# Side-chain replacements in a minibinder against molybdenum cofactor guanylyltransferase protein A

The target is molybdenum cofactor guanylyltransferase protein A from Campylobacter.

Target sequence: MKNALILAGGKSSRMGVDKTTLEFGGFASITHFLFFRLNAIFDEVKVAAKGEKFRPPLPVLVDDFAEFAPIFVIANLDKYYNDPVFIIAADTPLIEAKTIYELSNSNSLVTLASDGEHLHYLCGFYHPKIAPVARQMIQNGDLRLSNLAKRSEFKSIKFENSKQFFNINTKDDYEKAKLYSSNFI

Starting binder sequence: DAERVIRKVASKYDGYTKYKRVVYSAPTESSKGDELLVVFVNLYRKDGTLGWAAAWVYNFRTKRLLILIE

A model of the two together, with the target as the first chain:
């Protein structure tokens, strides 16, 4: 598969620290852990962030506006990519390879994972052709990914294992997620 | 040594004789500064499509080798 982009530019953290840089699974950060897992599958993996904040360094695609809303990252996809991009939030480190493979088989401009209860707008494939639609929405003051999806050839695929979509938002979430990962330290 | 680890990981996929196997690695660090080696294995079908992908991570201090994804 060609391209993955990890969104690590979140505006705030309920944890009081930048969660994307917390150690995870024996790696230096949650973002490193997800990066190396995705690097097995994708030819190119990058991290969208305001700047280089990872030690050791990761390949950062600088996005000054990603901290405000993820639609800003999507609005620039056609600047950097010619093929579909797997977009995933850094706070979803436990994503299964099988889910990524099944999502990749779609020809829709937007294909998103569902757990049957929630639609994961930051777990799916976005074609760069959606970027002009995202820019128009931003100009009109609409930052909602749900509306972006509705304006495209949207597809969702339901997956039974909802734990893979577990988001890390609090210290309790972080401790729960660590129980689900391998720890080399 | 890194080459021994790479060969050990590669050998786990010796049974996949109908695939073109590509093995590569990347160094990284733990949060504690331990040296890590991530070893990637890609198995390509005859038509050039990716049939299987895996990654393993090795810690040079603890000598532990664990699956990262497959």
């Amino acid at each position: 598969m060609k391209n993955a982009l990890i969104l690590a530019g979140g505006k705030s953290s309920r944890m009081g620290v930048d969660k994307t840089t917390l150690e995870f699974g024996g790696f230096a950060s949650i973002t490193h852990f997800l990066f190396f897992r995705l690097n097995a599958i994708f030819d190119e993996v990058k991290v969208a962030a305001k700047g280089e904040k990872f030690r050791p360094p990761l390949p950062v695609l600088v996005d000054d506006f990603a901290e405000f809303a993820p639609i800003f990252v999507i609005a620039n996809l056609d600047k950097y990519y010619n093929d579909p991009v797997f977009i995933i939030a850094a706070d979803t480190p436990l994503i299964e390879a099988k889910t990524i493979y099944e999502l990749s088989n779609s020809n829709s401009l937007v294909t998103l994972a569902s757990d049957g209860e929630h639609l994961h707008y930051l777990c799916g494939f976005y074609h760069p052709k959606i970027a002009p639609v995202a820019r128009q929405m931003i100009q009109n003051g609409d930052l909602r990914l749900s509306n972006l999806a509705k304006r495209s050839e949207f597809k969702s695929i339901k997956f039974e294992n909802s734990k893979q979509f577990f988001n890390i938002n609090t210290k309790d979430d972080y401790e729960k997620a660590k129980l689900y990962s391998s720890n080399f330290i | 040594d890194a080459e021994r680890v790479i060969r050990k990981v590669a050998s786990k996929y010796d049974g996949y004789t109908k695939y073109k196997r590509v093995v590569y690695s990347a160094p990284t660090e733990s949060s504690k500064g331990d040296e890590l080696l991530v070893v990637f294995v890609n198995l390509y079908r005859k038509d050039g499509t990716l049939g299987w992908a895996a990654a393993w991570v090795y810690n040079f201090r603890t000598k532990r080798l664990l699956i990262l994804i497959e």

Every structure here is a model, and every binding outcome is predicted from the modeled interface rather than measured.

## Trial 1: A55I, V57I and L66T

On the binder's third strand, A55 grazes target F36 and A40, while V57 rests against target F27 and F184. Binder L66, on the fourth strand, also meets F184. With A55I, V57I and L66T together, computed binding goes down sharply. No reliable bound pose emerges, and the effects of the replacements cannot be separated here. The starting design remains the parent sequence, the best so far and the base for the next trial.

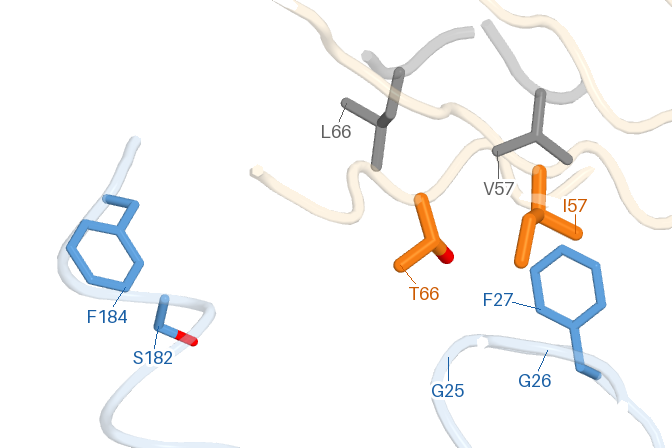
V57I and L66T near target F27, S182 and F184, with old side chains in gray, new ones in orange and target residues in blue. The close-ups each come from a single predicted structure, whose polar contacts are dashed; the text follows the consensus of the predictions, so the two can differ.

## Trial 2: V38I

V38I adds a carbon to a second-strand valine that lies against target F27 and F36. Computed binding goes far down. The isoleucine still meets both rings, and binder S31 gains a backbone hydrogen bond with target G26, but binder T28 loses contact with F27. The extra bulk may disturb an already snug fit.

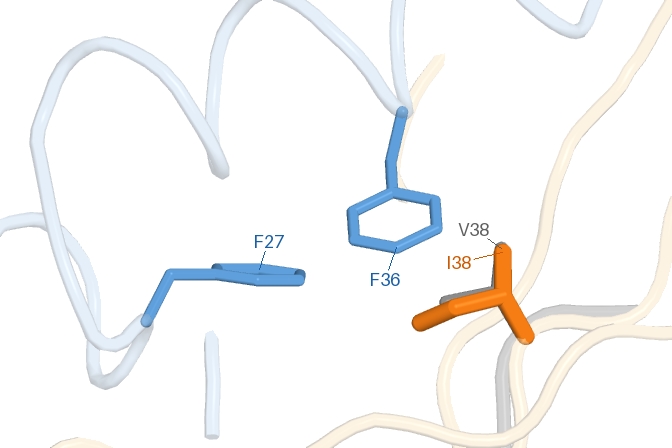
V38I beside target F27 and F36.

## Trial 3: L36V

Binder L36, also on the second strand, leans on target F27. Shortening it with L36V sends computed binding steeply down, and the binder's placement becomes uncertain. Valine may lack the reach to cover that aromatic ring.

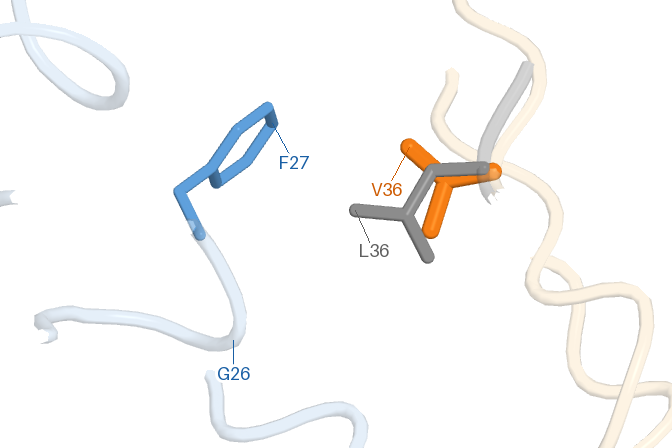
L36V laid onto the parent's pose, with target G26 and F27.

## Trial 4: L68F

On the fourth strand, binder L68 nestles among target F27, F33, F36 and R37, and its backbone forms a hydrogen bond with R37. L68F makes it aromatic. Computed binding goes down by a wide margin, with no dependable pose. A rigid ring is probably too large for the space that leucine fills.

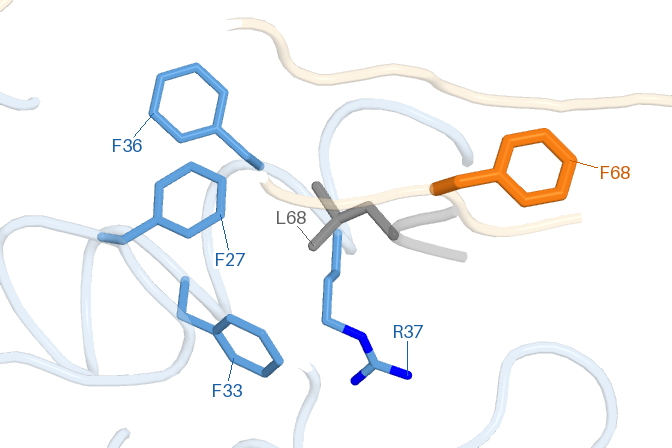
L68F overlaid on the parent's pose among target F27, F33, F36 and R37.

## Trial 5: R61D

R61D reverses the charge of a binder loop residue that makes no lasting target contact. The result is a large drop in computed binding and an unsettled pose. The contacts do not explain this loss.

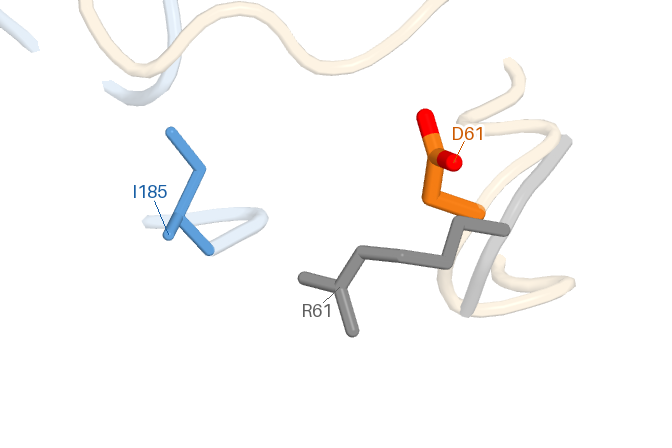
R61D placed on the parent's pose, near target I185.

## Trial 6: A55I

A55I now appears alone, enlarging the third-strand alanine that brushes target F36 and A40. Computed binding goes down heavily, and no convincing complex forms in the model. There may be room here for little more than a methyl group. This replacement could account for the first trial's loss, though V57I and L66T may also have contributed.

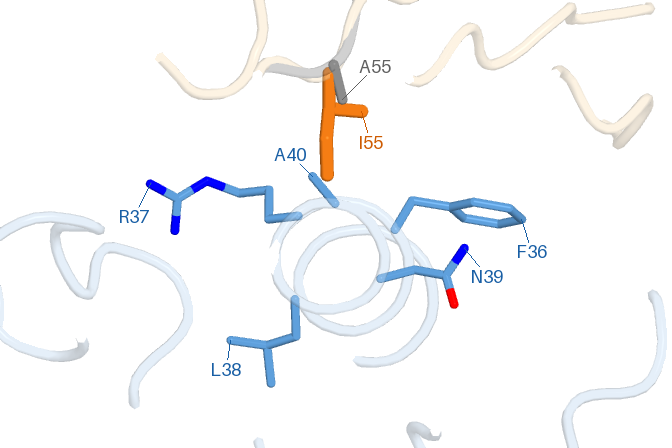
A55I on the parent's pose, with target F36 through A40.

## Trial 7: Y24T, S30Q and N42V

Binder Y24, on the first strand, and N42, on the second, form hydrogen bonds to the target backbone at N39 and A40, respectively. First-strand S30 skims target G26, F27 and A28. Combining Y24T, S30Q and N42V takes computed binding far down and leaves the pose in doubt. Valine cannot make asparagine's side-chain hydrogen bond, and threonine reaches less far than tyrosine, but any of the three could be responsible.

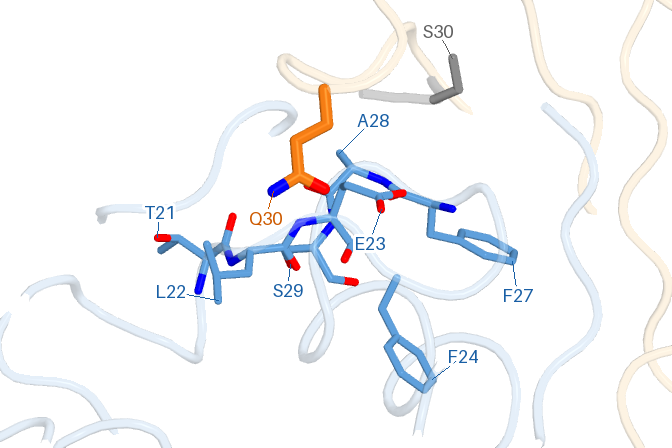
S30Q laid onto the parent's pose, near target residues including E23, F27 and A28.

## Trial 8: L68I

L68I preserves the size and hydrophobicity of the binder residue surrounded by target F27, F33, F36 and R37. Computed binding goes down sharply, without a trustworthy pose. Isoleucine branches closer to the backbone, so this site appears to select for shape as well as greasiness.

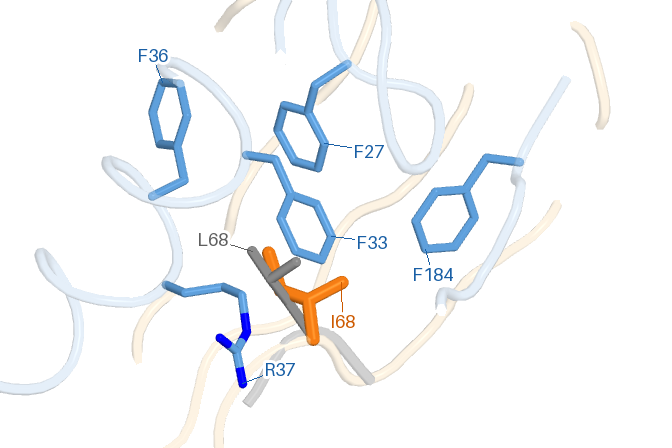
L68I on the parent's pose, with target F27, F33, F36, R37 and F184.

## Trial 9: I67G

I67G removes a fourth-strand side chain that only brushes target S182. Computed binding falls a long way, and the binder cannot be placed reliably. Glycine is flexible and forms strands poorly, so it may loosen the segment carrying binder L68.

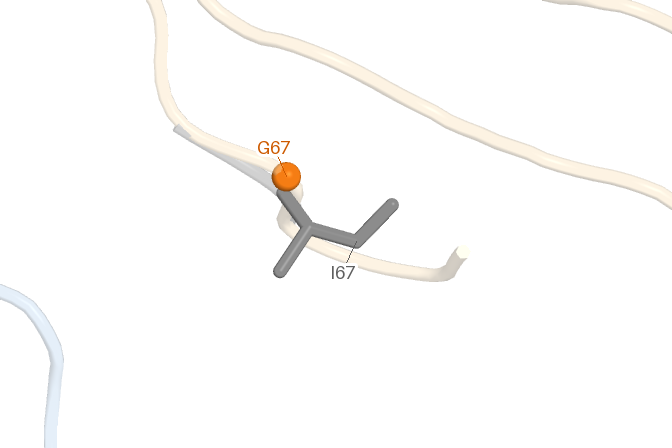
I67G overlaid on the parent's pose, with no target residue close enough to draw.

## Trial 10: I67L

I67L swaps the same isoleucine, with its faint contact to target S182, for its isomer. Computed binding goes up, and I67L joins the parent sequence. The leucine merely grazes target N183, so direct contacts do not explain the gain. Taken with the glycine result, it suggests that this side chain matters through how it supports the strand.

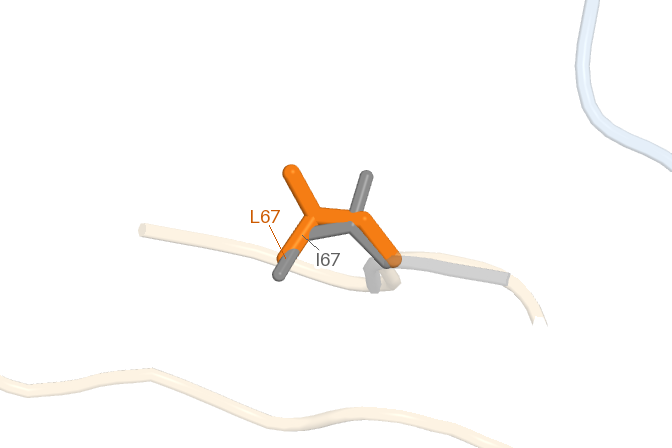
I67L, with no target residue near enough to show.

## Trial 11: A54Y

Third-strand A54 lightly touches target A40, and A54Y puts a large aromatic side chain in its place. Computed binding goes down steeply. With no clear pose to inspect, crowding within the binder or at the interface is only a possible explanation.

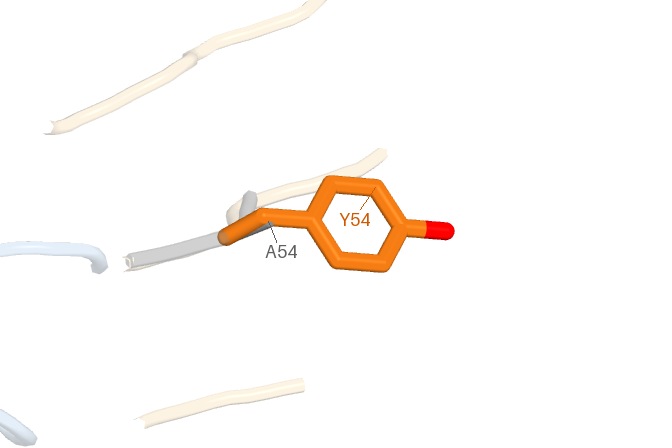
A54Y laid onto the parent's pose, with no target residue close enough to appear.

## Trial 12: N42K, W52V and L68Q

Binder N42 bonds to the backbone of target A40, third-strand W52 skims target Y101, and binder L68 sits among the target's phenylalanines. Under N42K, W52V and L68Q, computed binding goes far down and the pose is unreliable. Burying a polar glutamine among aromatic rings is a plausible cost, although this trial does not isolate it.

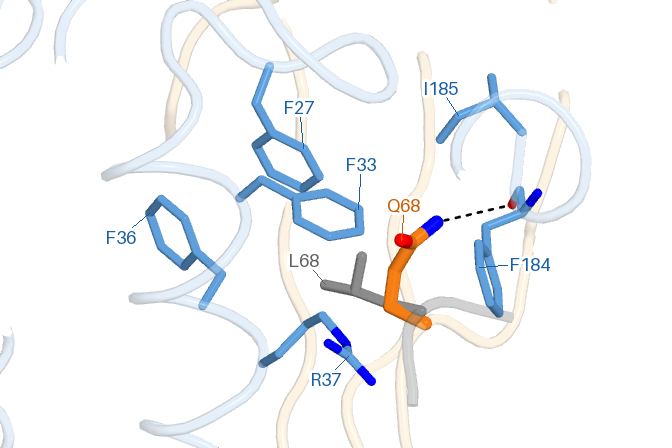
L68Q with target F27, F33, F36, R37, F184 and I185.

## Trial 13: S31A, W52L and L66Y

In the current parent sequence, loop residue S31 touches and hydrogen-bonds to target E23 and shares a backbone hydrogen bond with target G26. Binder W52 grazes target Y101, and binder L66 lies along target N183, F184 and I185. With S31A, W52L and L66Y, computed binding goes up, and all three are carried forward.

A31 gives up those hydrogen bonds and rests against target E23 and A28. L52 still only brushes Y101, while Y66 settles against target I185, which binder V57 and N59 no longer contact. Rearranged packing may outweigh the lost contacts, but no single replacement can take the credit.

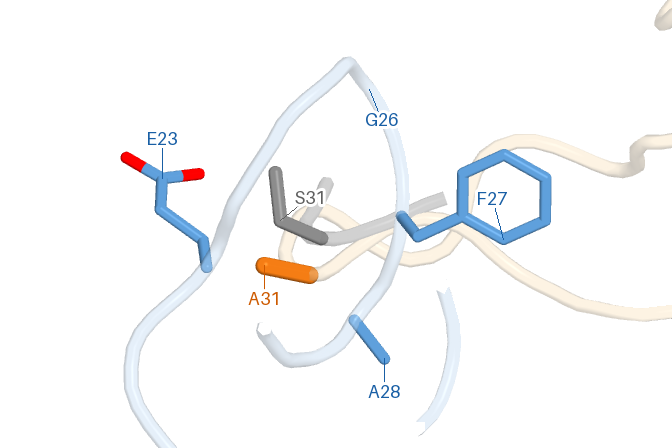
S31A beside target E23, G26, F27 and A28.

## Trial 14: L68R

L68R brings a long, positively charged side chain to the position enclosed by target F27, F33, F36 and R37. Computed binding drops greatly, with no credible pose. The charge would probably be poorly solvated among the rings and repelled by target R37.

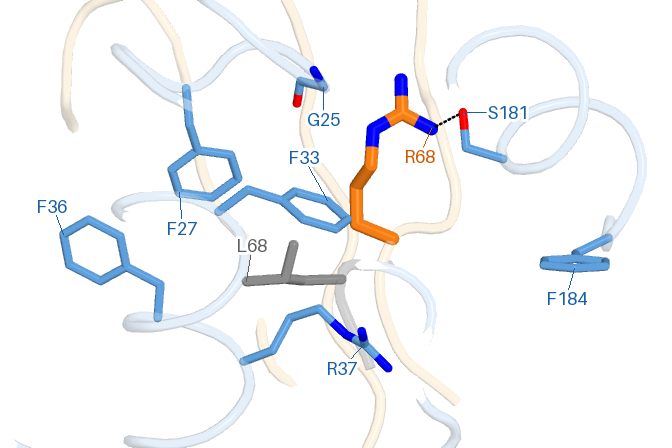
L68R amid target residues including F27, F33, F36 and R37.

## Trial 15: P27Y, E29L and Y66V

On the binder's first strand, P27 skims target F36 and E29 rests on target P56, while fourth-strand Y66 meets target I185. P27Y, E29L and Y66V together drive computed binding far down, leaving the complex ill defined. The new tyrosine might crowd F36, or the valine might fall short of I185, but their effects cannot be separated from that of E29L.

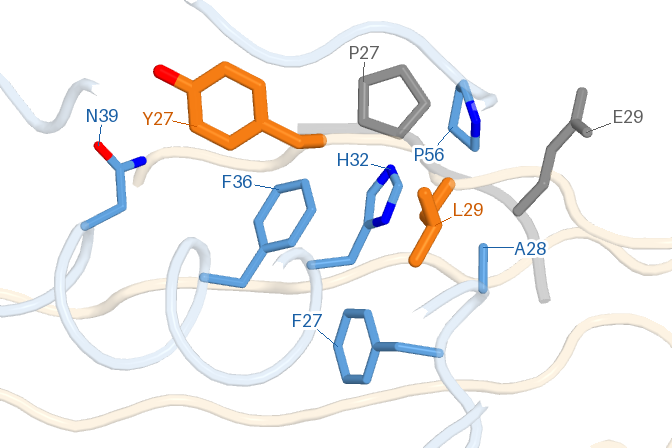
E29L and P27Y on the parent's pose, with target residues including H32, F36 and P56.

## Trial 16: E70L

E70L makes the binder's terminal residue, which lightly touches target A97, hydrophobic. Computed binding goes down by a large amount. Yet L70 lies against target R37 and A40, and its backbone forms hydrogen bonds with R37 and the backbone of A97. Meanwhile, binder A53 loses contact with target I41. That loss, or the removal of a negative charge near R37, may cost more than the new contacts return.

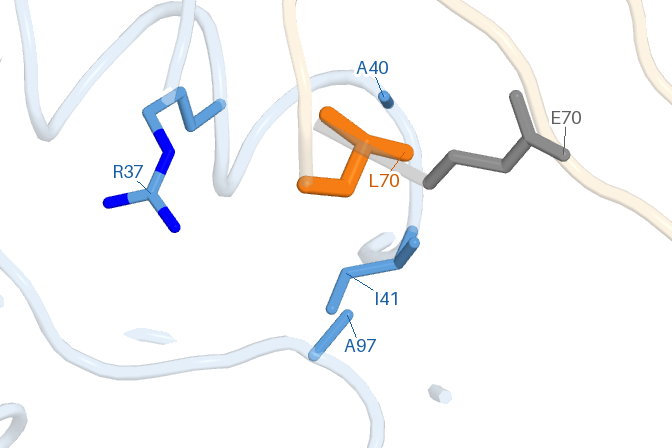
E70L with target R37, A40, I41 and A97.

## Trial 17: Y24R

Y24R replaces the first-strand tyrosine that hydrogen-bonds to the backbone of target N39. Computed binding goes up, and the replacement enters the parent sequence. Arginine bonds to the same backbone, so the contacts alone do not explain the gain. Its long, flexible side chain may donate that bond with better geometry.

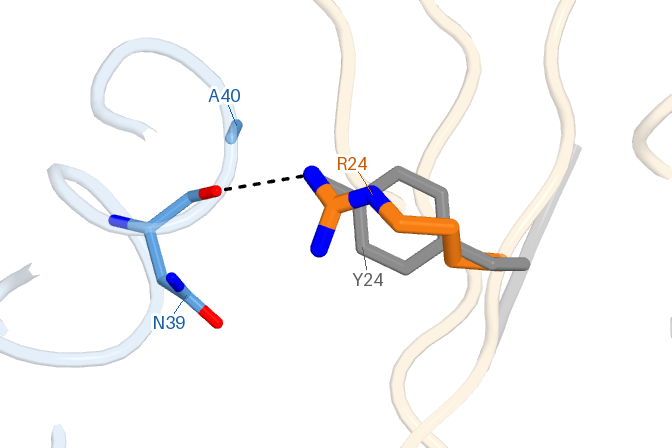
Y24R beside target N39 and A40.

## The resulting design

The best design carries Y24R, S31A, W52L, L66Y and I67L. Its computed binding is far above that of the starting design, and its interface is predicted with confidence.

Final binder sequence: DAERVIRKVASKYDGYTKYKRVVRSAPTESAKGDELLVVFVNLYRKDGTLGLAAAWVYNFRTKRLYLLIE

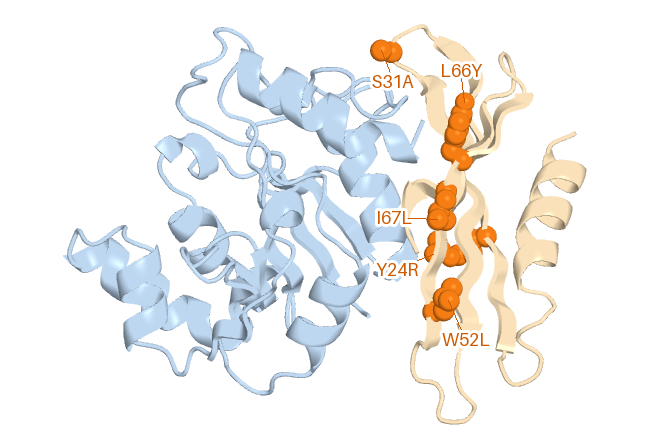
The whole final complex, with the target in pale blue, the binder in pale orange and side chains that differ from the start as orange spheres.

## What this target wants from a binder

The predictions favor a sheet whose hydrophobic side chains closely fit target F27, F33 and F36. Binder L68 sits at the center, and phenylalanine, isoleucine and arginine each lower computed binding greatly there. Binder T28, V38, F40 and V57 cover more of the aromatic patch, while I69 meets target R37 and A97.

Around this core, the favored design has a long hydrogen-bond donor at position 24 and asparagine at 42, reaching the target backbone at N39 and A40. Binder A53 touches target I41 and bonds through its backbone to target Y101. At the edges, binder E29 meets target P56, the small A31 meets target E23 and A28, and the aromatic Y66 meets target F184 and I185. Leucine is the preferred residue among those tried at binder position 67, despite scant contact.

The predictions argue against enlarging binder V38, A54 or A55, shortening L36, or placing glycine at 67, aspartate at 61 or leucine at 70. They favor preserving the core's shape and adjusting the residues around it, bearing in mind that more contacts need not mean better computed binding.